# Nanobody variants against a DUF5659 domain-containing protein

The target was a DUF5659 domain-containing protein from unclassified Candidatus Omnitrophota.

Target sequence: MNNSTYSTNDLWLSAFLKAKGLKIIRVEGNNRRAVFVFEDTSNRKELIEEFYNNGSVGVTLIKNAMADLKSAIFNME

Starting nanobody, numbered sequentially: QVQLVESGGGLVQAGGSLRLSCGASGTTFGIIIMGWYRQASGKQRELVASILDNGRTKYADSVKGRFTISRDNAKNTVYLQMNSLKPEDTAVYYCKALRWERYGGEDYWGQGTQVTVSS

The predicted pose of the binder on its target:
């Protein structure tokens, strides 16, 4: 059983991963420096590779993911 | 780098309305979200409403249907229209702005404006 996490401070990558279906467990840090912590998946490396190599994602999905992450950062302290 | 100035607070009777303004000045590029928090005496500060750079809004459940947040992008100003005010809305209202780029950012707070709702 894999209970590992994947973390990144990259807002754009995080929005892409979230839009692709990775589950955010929590956002750590503060308004100045946030780390987005995901439940890891077997295809996480493939998704990151896709992000850097002209990957595609539904426009509404990434728009909503970005908005959700921005709101989460805003309500941190 | 960014200064936030609130205005529009005051004393109002229950059922009345007020409109708060928060103007942002300085290096305002990269502000991704602005909003209002409030802190009543003896309580923790709570989010009231926020508006993203794309216009999407969020509201605390206690103010939904009564408060409306809006933004004038040309003036870097956000507004909070507060209708049907109740004594429990009495608090200091703070404007907050978050600048964020890909890997991090900065938050900015106004000094607060008092809203008092008498019964």
């Amino acid at each position: 059983m894999n209970n590992s996490t994947y973390s990144t401070n990259d807002l754009w990558l995080s929005a892409f991963l979230k839009a692709k279906g990775l589950k955010i467990i929590r956002v750590e840090g503060n308004n100045r420096r946030a780390v987005f912590v995901f439940e890891d998946t077997s295809n996480r490396k493939e998704l990151i590779e896709e992000f850097y190599n002209n990957g595609s994602v539904g426009v509404t999905l990434i728009k909503n993911a970005m908005a959700d992450l921005k709101s989460a950062i805003f309500n941190m302290e | 780098q960014v200064q936030l100035v609130e205005s529009g607070g005051g004393l109002v009777q229950a059922g009345g309305s007020l409109r708060l303004s928060c103007g942002a000045s300085g290096t305002t590029f990269g502000i991704i979200i602005m909003g209002w928090y409030r802190q009543a005496s003896g309580k923790q500060r709570e989010l009231v409403a926020s508006i993203l750079d794309n216009g999407r809004t969020k509201y605390a459940d206690s103010v939904k249907g009564r408060f409306t947040i809006s933004r004038d992008n040309a003036k870097n100003t956000v507004y909070l229209q507060m209708n049907s005010l109740k004594p429990e809305d009495t608090a200091v209202y703070y404007c907050k702005a978050l600048r964020w780029e890909r890997y991090g950012g900065e938050d900015y707070w106004g000094q607060g404006t008092q809203v008092t709702v008498s019964s």

Nothing here was measured; structures and outcomes alike are computed predictions.

## The edges of CDR3 and CDR2

Next to the starting design, its parent, the CDR3 variant Y103H was predicted to bind worse. Histidine lay against target Asn9 and Asp10, as tyrosine had. Binder Arg102 gained a hydrogen bond to target Tyr52, but binder Lys96 and Trp100 lost target Asn31, and Trp100 also left target Arg33. The cost may have come from these neighbours, and the change was dropped.

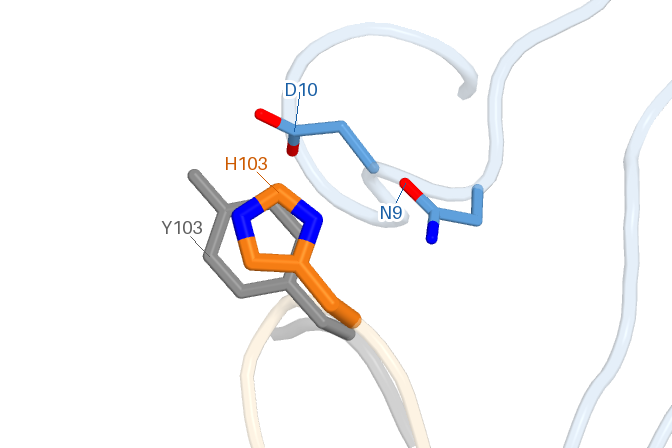
Y103H beside target Asn9 and Asp10, with the old side chain gray, the new one orange and target residues blue. Each close-up shows one of several predicted models, with close polar atoms joined by dashes; only those that persist from model to model count as bonds in the text.

K58Y, in CDR2, gave a binder predicted to be on par with the parent. Neither side chain touched the target steadily in this pose, which probably explains the indifference, although binder Tyr37 lost its hydrogen bond to target Asn75. Lysine stayed.

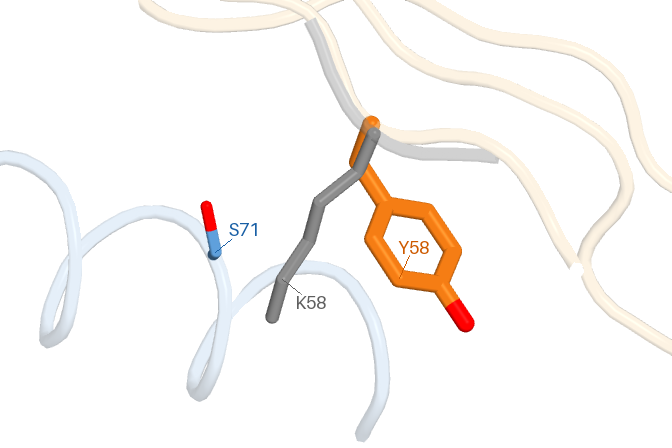
K58Y with target Ser71.

## CDR1 and the base of CDR3

With I32F in CDR1 and L98F and R102Y in CDR3, the predicted outcome was a far looser binder. In the parent, Ile32 rested on target Lys70, Leu98 on target Asn31, Ile73 and Phe74, and Arg102 formed a salt bridge with target Asp10. The variant could not be placed reliably and was discarded. Added bulk or lost charge could have been responsible.

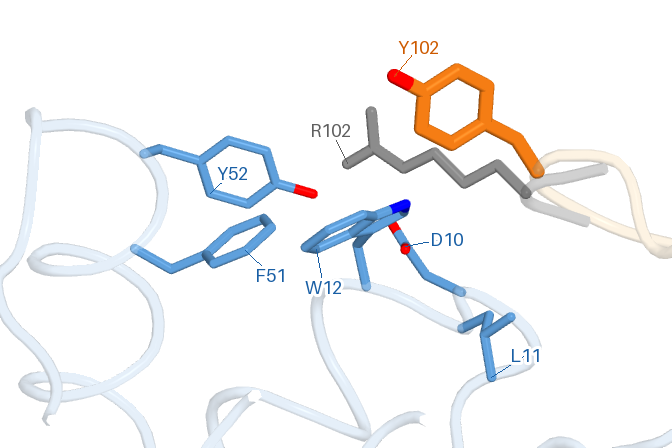
R102Y with target Asp10, Leu11, Trp12, Phe51 and Tyr52.

For predicted binding, L98V was beneficial. The shorter valine gave up target Ile73 and Phe74 and only grazed Asn31, and the nanobody shifted. Its framework Tyr37 left target Phe74 and Asn75, while its Ile32 reached target Ile73 and its Leu52 reached target Ser71 and Phe74. The gain seems to have come from this reseating, which brought CDR1 and CDR2 further onto the hydrophobic patch. This variant became the parent.

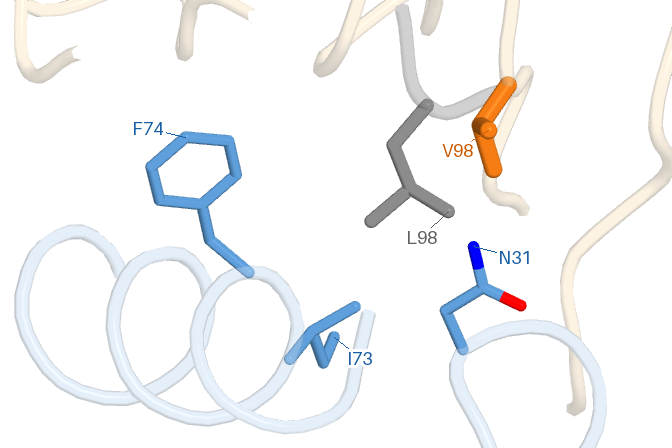
L98V with target Asn31, Ile73 and Phe74.

## The CDR2 salt bridge and the CDR3 tip

Compared with that parent, the D53E variant was predicted to bind far worse. Binder Asp53 had formed a salt bridge with target Lys70, and no trustworthy pose emerged with glutamate. Since glutamate keeps the charge and adds only a methylene, the contacts do not explain so large a loss. The parent stood.

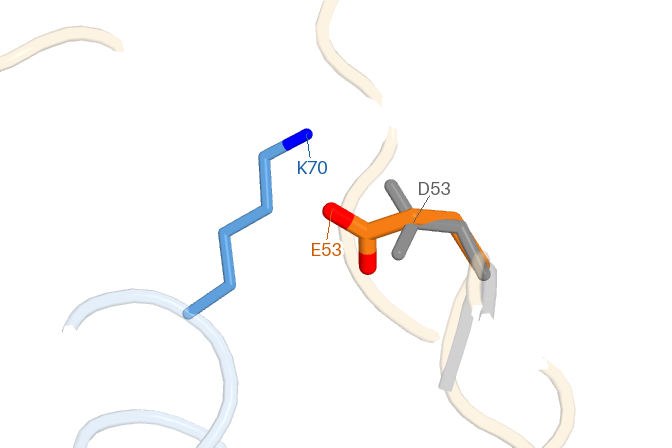
D53E near target Lys70, with the variant laid onto the parent's pose.

D53E, W100Y and G104D together made a binder expected to match the parent. Here Glu53 did pair with target Lys70, so its effect depended on context. Binder Trp100 had touched target Leu11, Asn31, Arg32, Ala34 and Ile73; tyrosine kept Arg32 and Ile73 and hydrogen-bonded to the Ala34 backbone. Binder Asp104, like the glycine, only brushed target Arg32 and Arg33.

The CDR3 backbone gained hydrogen bonds to target Asn9 and Trp12 but lost that to Arg33, and binder Asp107 lost its salt bridge to target Arg32. Gains and losses may have cancelled, and the changes were not kept.

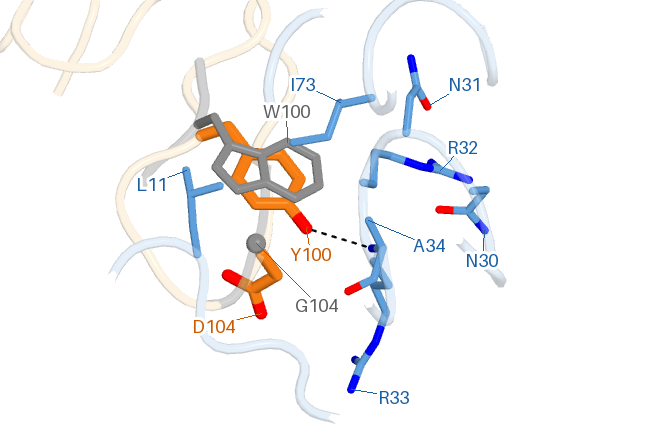
W100Y and G104D with target Leu11, Asn30 to Ala34, and Ile73.

For W100E, G104Q and G105Q, the prediction was much looser binding, and the variant was set aside. It had no dependable pose. Glutamate put a charge where tryptophan had covered hydrophobic target Leu11 and Ile73. Replacing the glycines may also have strained the loop, whose Gly105 backbone had bonded to target Arg32 and Arg33, but these effects cannot be separated.

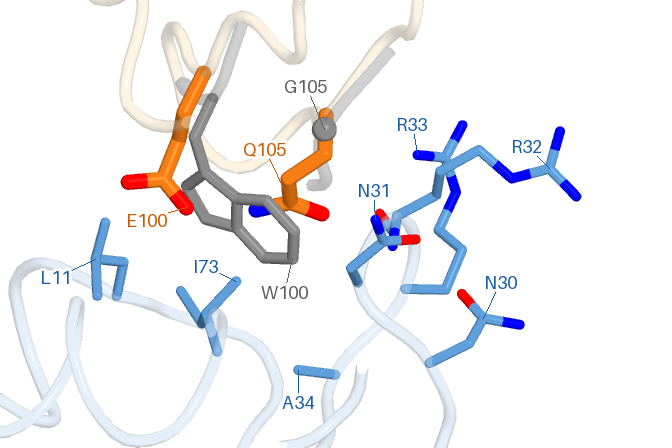
W100E and G105Q laid onto the parent's pose, with target Leu11, Asn30 to Ala34, and Ile73.

R102K was very harmful to predicted binding. The parent's Arg102 lay against target Asp10 and Trp12, formed a salt bridge with Asp10 and paired backbone to backbone with Leu11. With lysine, the complex could not be modelled with confidence. Positive charge alone was apparently insufficient, and arginine stayed.

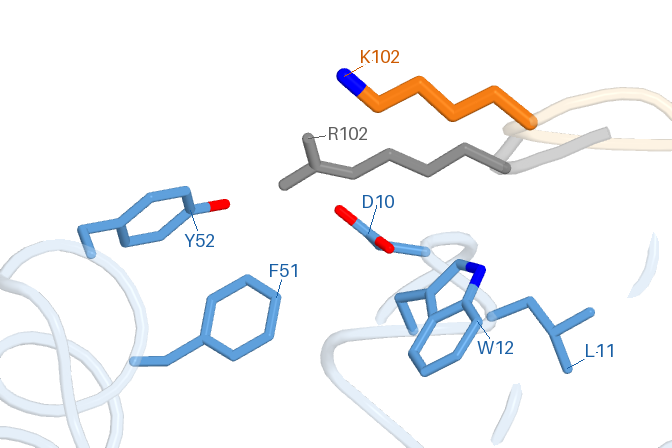
R102K with target Asp10, Leu11, Trp12, Phe51 and Tyr52.

Relative to the parent, the variant with I32F, W100L and R102Y was predicted to bind far worse. No clear pose was found. The changes replaced the isoleucine lying on target Lys70 and Ile73, the broad ring by target Leu11, and the charge facing target Asp10. Any of these could have mattered, and none was carried forward.

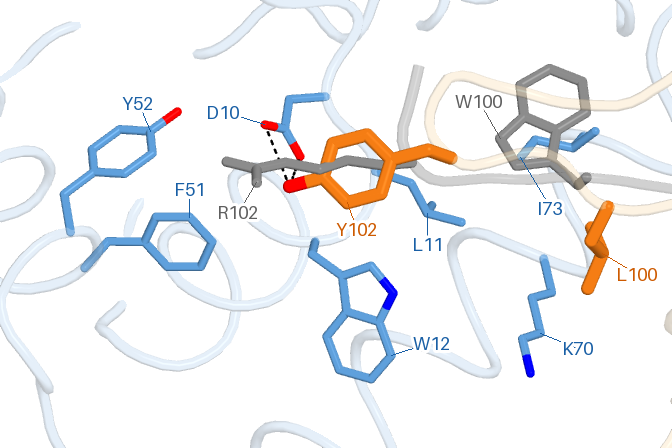
R102Y and W100L with target Asp10 to Trp12, Phe51, Tyr52, Lys70 and Ile73.

## Around target Phe74

R56Y and K58R in CDR2, with Y103F in CDR3, gave what was predicted to be a far poorer binder. In the reseated parent, Arg56 and Lys58 both leaned on target Phe74. Arg56 hydrogen-bonded to target Ser71 and Asn75, and Lys58 to the backbone of target Phe74 and Glu77.

In the variant, Tyr56 touched only target Ala67, Arg58 turned to target Asp68 and Ser71, and Phe103 kept the tyrosine's contacts. The pose shifted, restoring binder Tyr37's starting contacts and undoing the packing gained with L98V. That reversal plausibly explains the loss, though no single change can be blamed. The parent was retained.

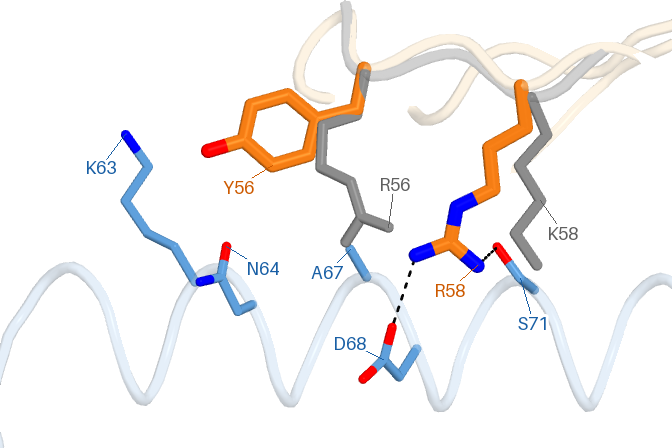
K58R and R56Y with target Lys63, Asn64, Ala67, Asp68 and Ser71, the old binder laid onto the new pose.

The computed outcome of I33S, in CDR1, was a much looser binder. Serine still touched target Phe74, but the nanobody moved: its framework met target Asn75, its Ile32 left target Lys70 and Ile73, and its Leu52 left target Phe74. A small polar side chain probably supports that aromatic ring poorly, and isoleucine remained.

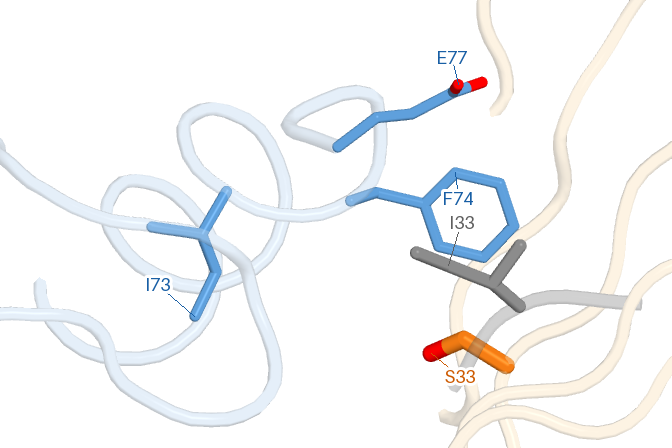
I33S with target Ile73, Phe74 and Glu77.

Together, L52N, D53E and the reversion V98L benefited predicted binding. Binder Leu52 had touched target Lys70, Ser71 and Phe74, whereas asparagine touched only Phe74. Binder Glu53 kept the salt bridge to target Lys70. The restored Leu98 sat against target Asn31 without regaining Ile73 or Phe74, so the shifted pose did not require valine here. Asparagine may have eased the fit of the neighbouring glutamate, but the credit belongs to the set, which became the parent.

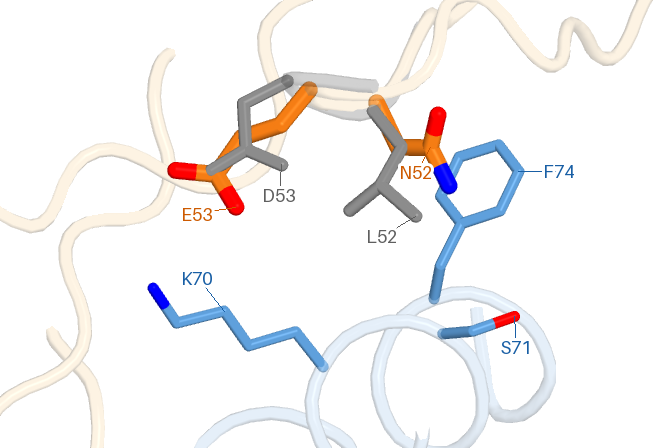
L52N and D53E with target Lys70, Ser71 and Phe74.

## CDR3 along the target's loops

Next to this parent, the W100Y variant was predicted to bind better. Tyrosine kept tryptophan's packing with target Leu11, Arg32 and Ile73, added Asn31, and exchanged packing on Ala34 for a hydrogen bond to its backbone. Binder Tyr103 lost target Asn9. A ring tipped with a hydroxyl seems to suit a hydrophobic site bordered by available backbone, and this variant became the parent.

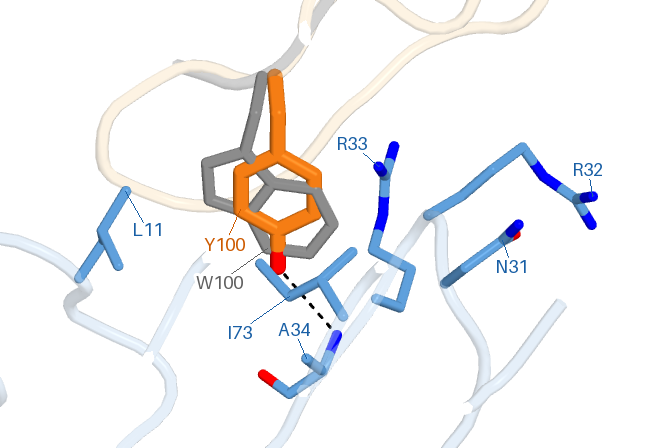
W100Y with target Leu11, Asn31 to Ala34, and Ile73.

K58R, Y103W and D107N produced a binder expected to be far poorer, and were not kept. The nanobody docked differently. Its residue 58 traded target Phe74 and Glu77 for Ser71, and its residue 103 left target Asp10 to skim Arg32. At binder position 107, the neutral asparagine lost the salt bridge to target Arg32 and met Asn31 and the Ile73 backbone instead. Losing anchors in both CDR2 and CDR3 probably let the pose go.

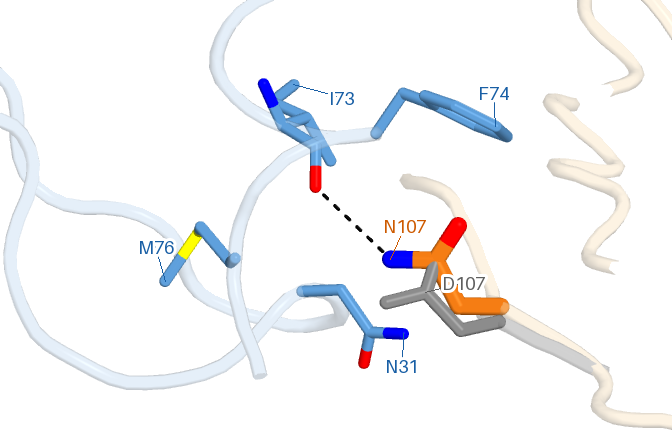
D107N with target Asn31, Ile73, Phe74 and Met76, the old binder laid onto the new pose.

R102K, made on the current parent, came out as far looser in the prediction. Lysine kept all of arginine's contacts with target Asp10, Leu11 and Trp12, and binder Tyr103 even regained target Asn9, so the contacts do not account for the result. Perhaps the flat guanidinium fits against a carboxylate and an indole better than an amine does. Arginine was retained.

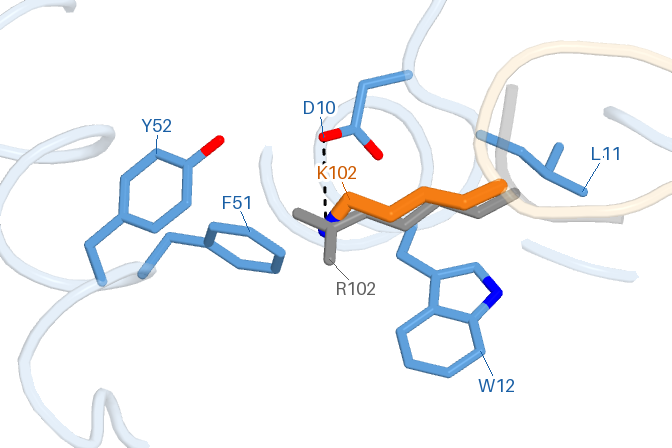
R102K beside target Asp10, Leu11, Trp12, Phe51 and Tyr52.

R102Y alone was very harmful to modelled binding and was rejected. Tyrosine preserved the backbone bond to target Leu11 and the packing with Trp12, but lost Asp10 entirely, while binder Gly105 lost its bond to target Arg33. A neutral ring apparently could not replace arginine, which may also have hurt the earlier combinations containing this change.

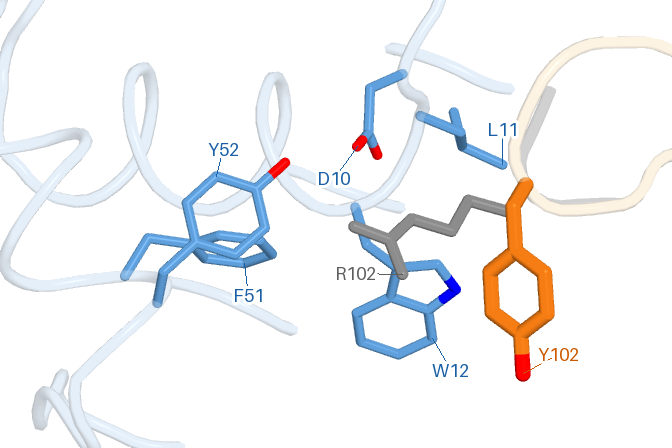
R102Y beside target Asp10, Leu11, Trp12, Phe51 and Tyr52.

## The whole interface

The best design differed from the start by L52N, D53E and W100Y. Its interface was modelled with confidence, and its predicted binding was far better than the starting nanobody's.

Final sequence: QVQLVESGGGLVQAGGSLRLSCGASGTTFGIIIMGWYRQASGKQRELVASINENGRTKYADSVKGRFTISRDNAKNTVYLQMNSLKPEDTAVYYCKALRYERYGGEDYWGQGTQVTVSS

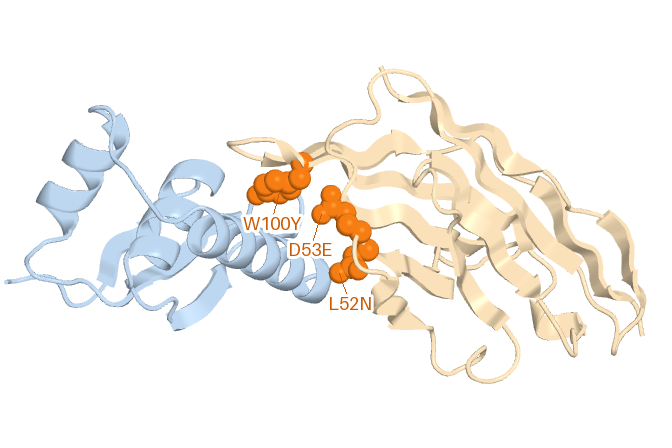
The final complex, with the target pale blue, the binder pale orange and side chains that differ from the start as orange spheres.

The predictions favored a binder holding both the target's helix from Lys70 to Asn75 and its loops around Asp10 and Arg32. On the helix, they favored hydrophobic binder Ile32 and Ile33, with binder Asn52, Arg56 and Lys58 gathered around target Phe74. Target Lys70 took an acidic partner at binder position 53, though glutamate fared well only alongside other changes. Binder Tyr37 and Ser50 hydrogen-bonded to target Glu77.

In CDR3, they favored an aromatic residue at 100, preferably tyrosine for its bond to target Ala34, and specifically arginine at 102, against target Asp10 and Trp12. The best design also kept Tyr103, with Gly105 and acidic Asp107 facing target Arg32. The predictions argued against lysine or tyrosine at binder position 102, serine at 33 and histidine at 103. They also disfavored combinations that pulled binder residues 56 or 58 off target Phe74, or removed the ring at binder position 100.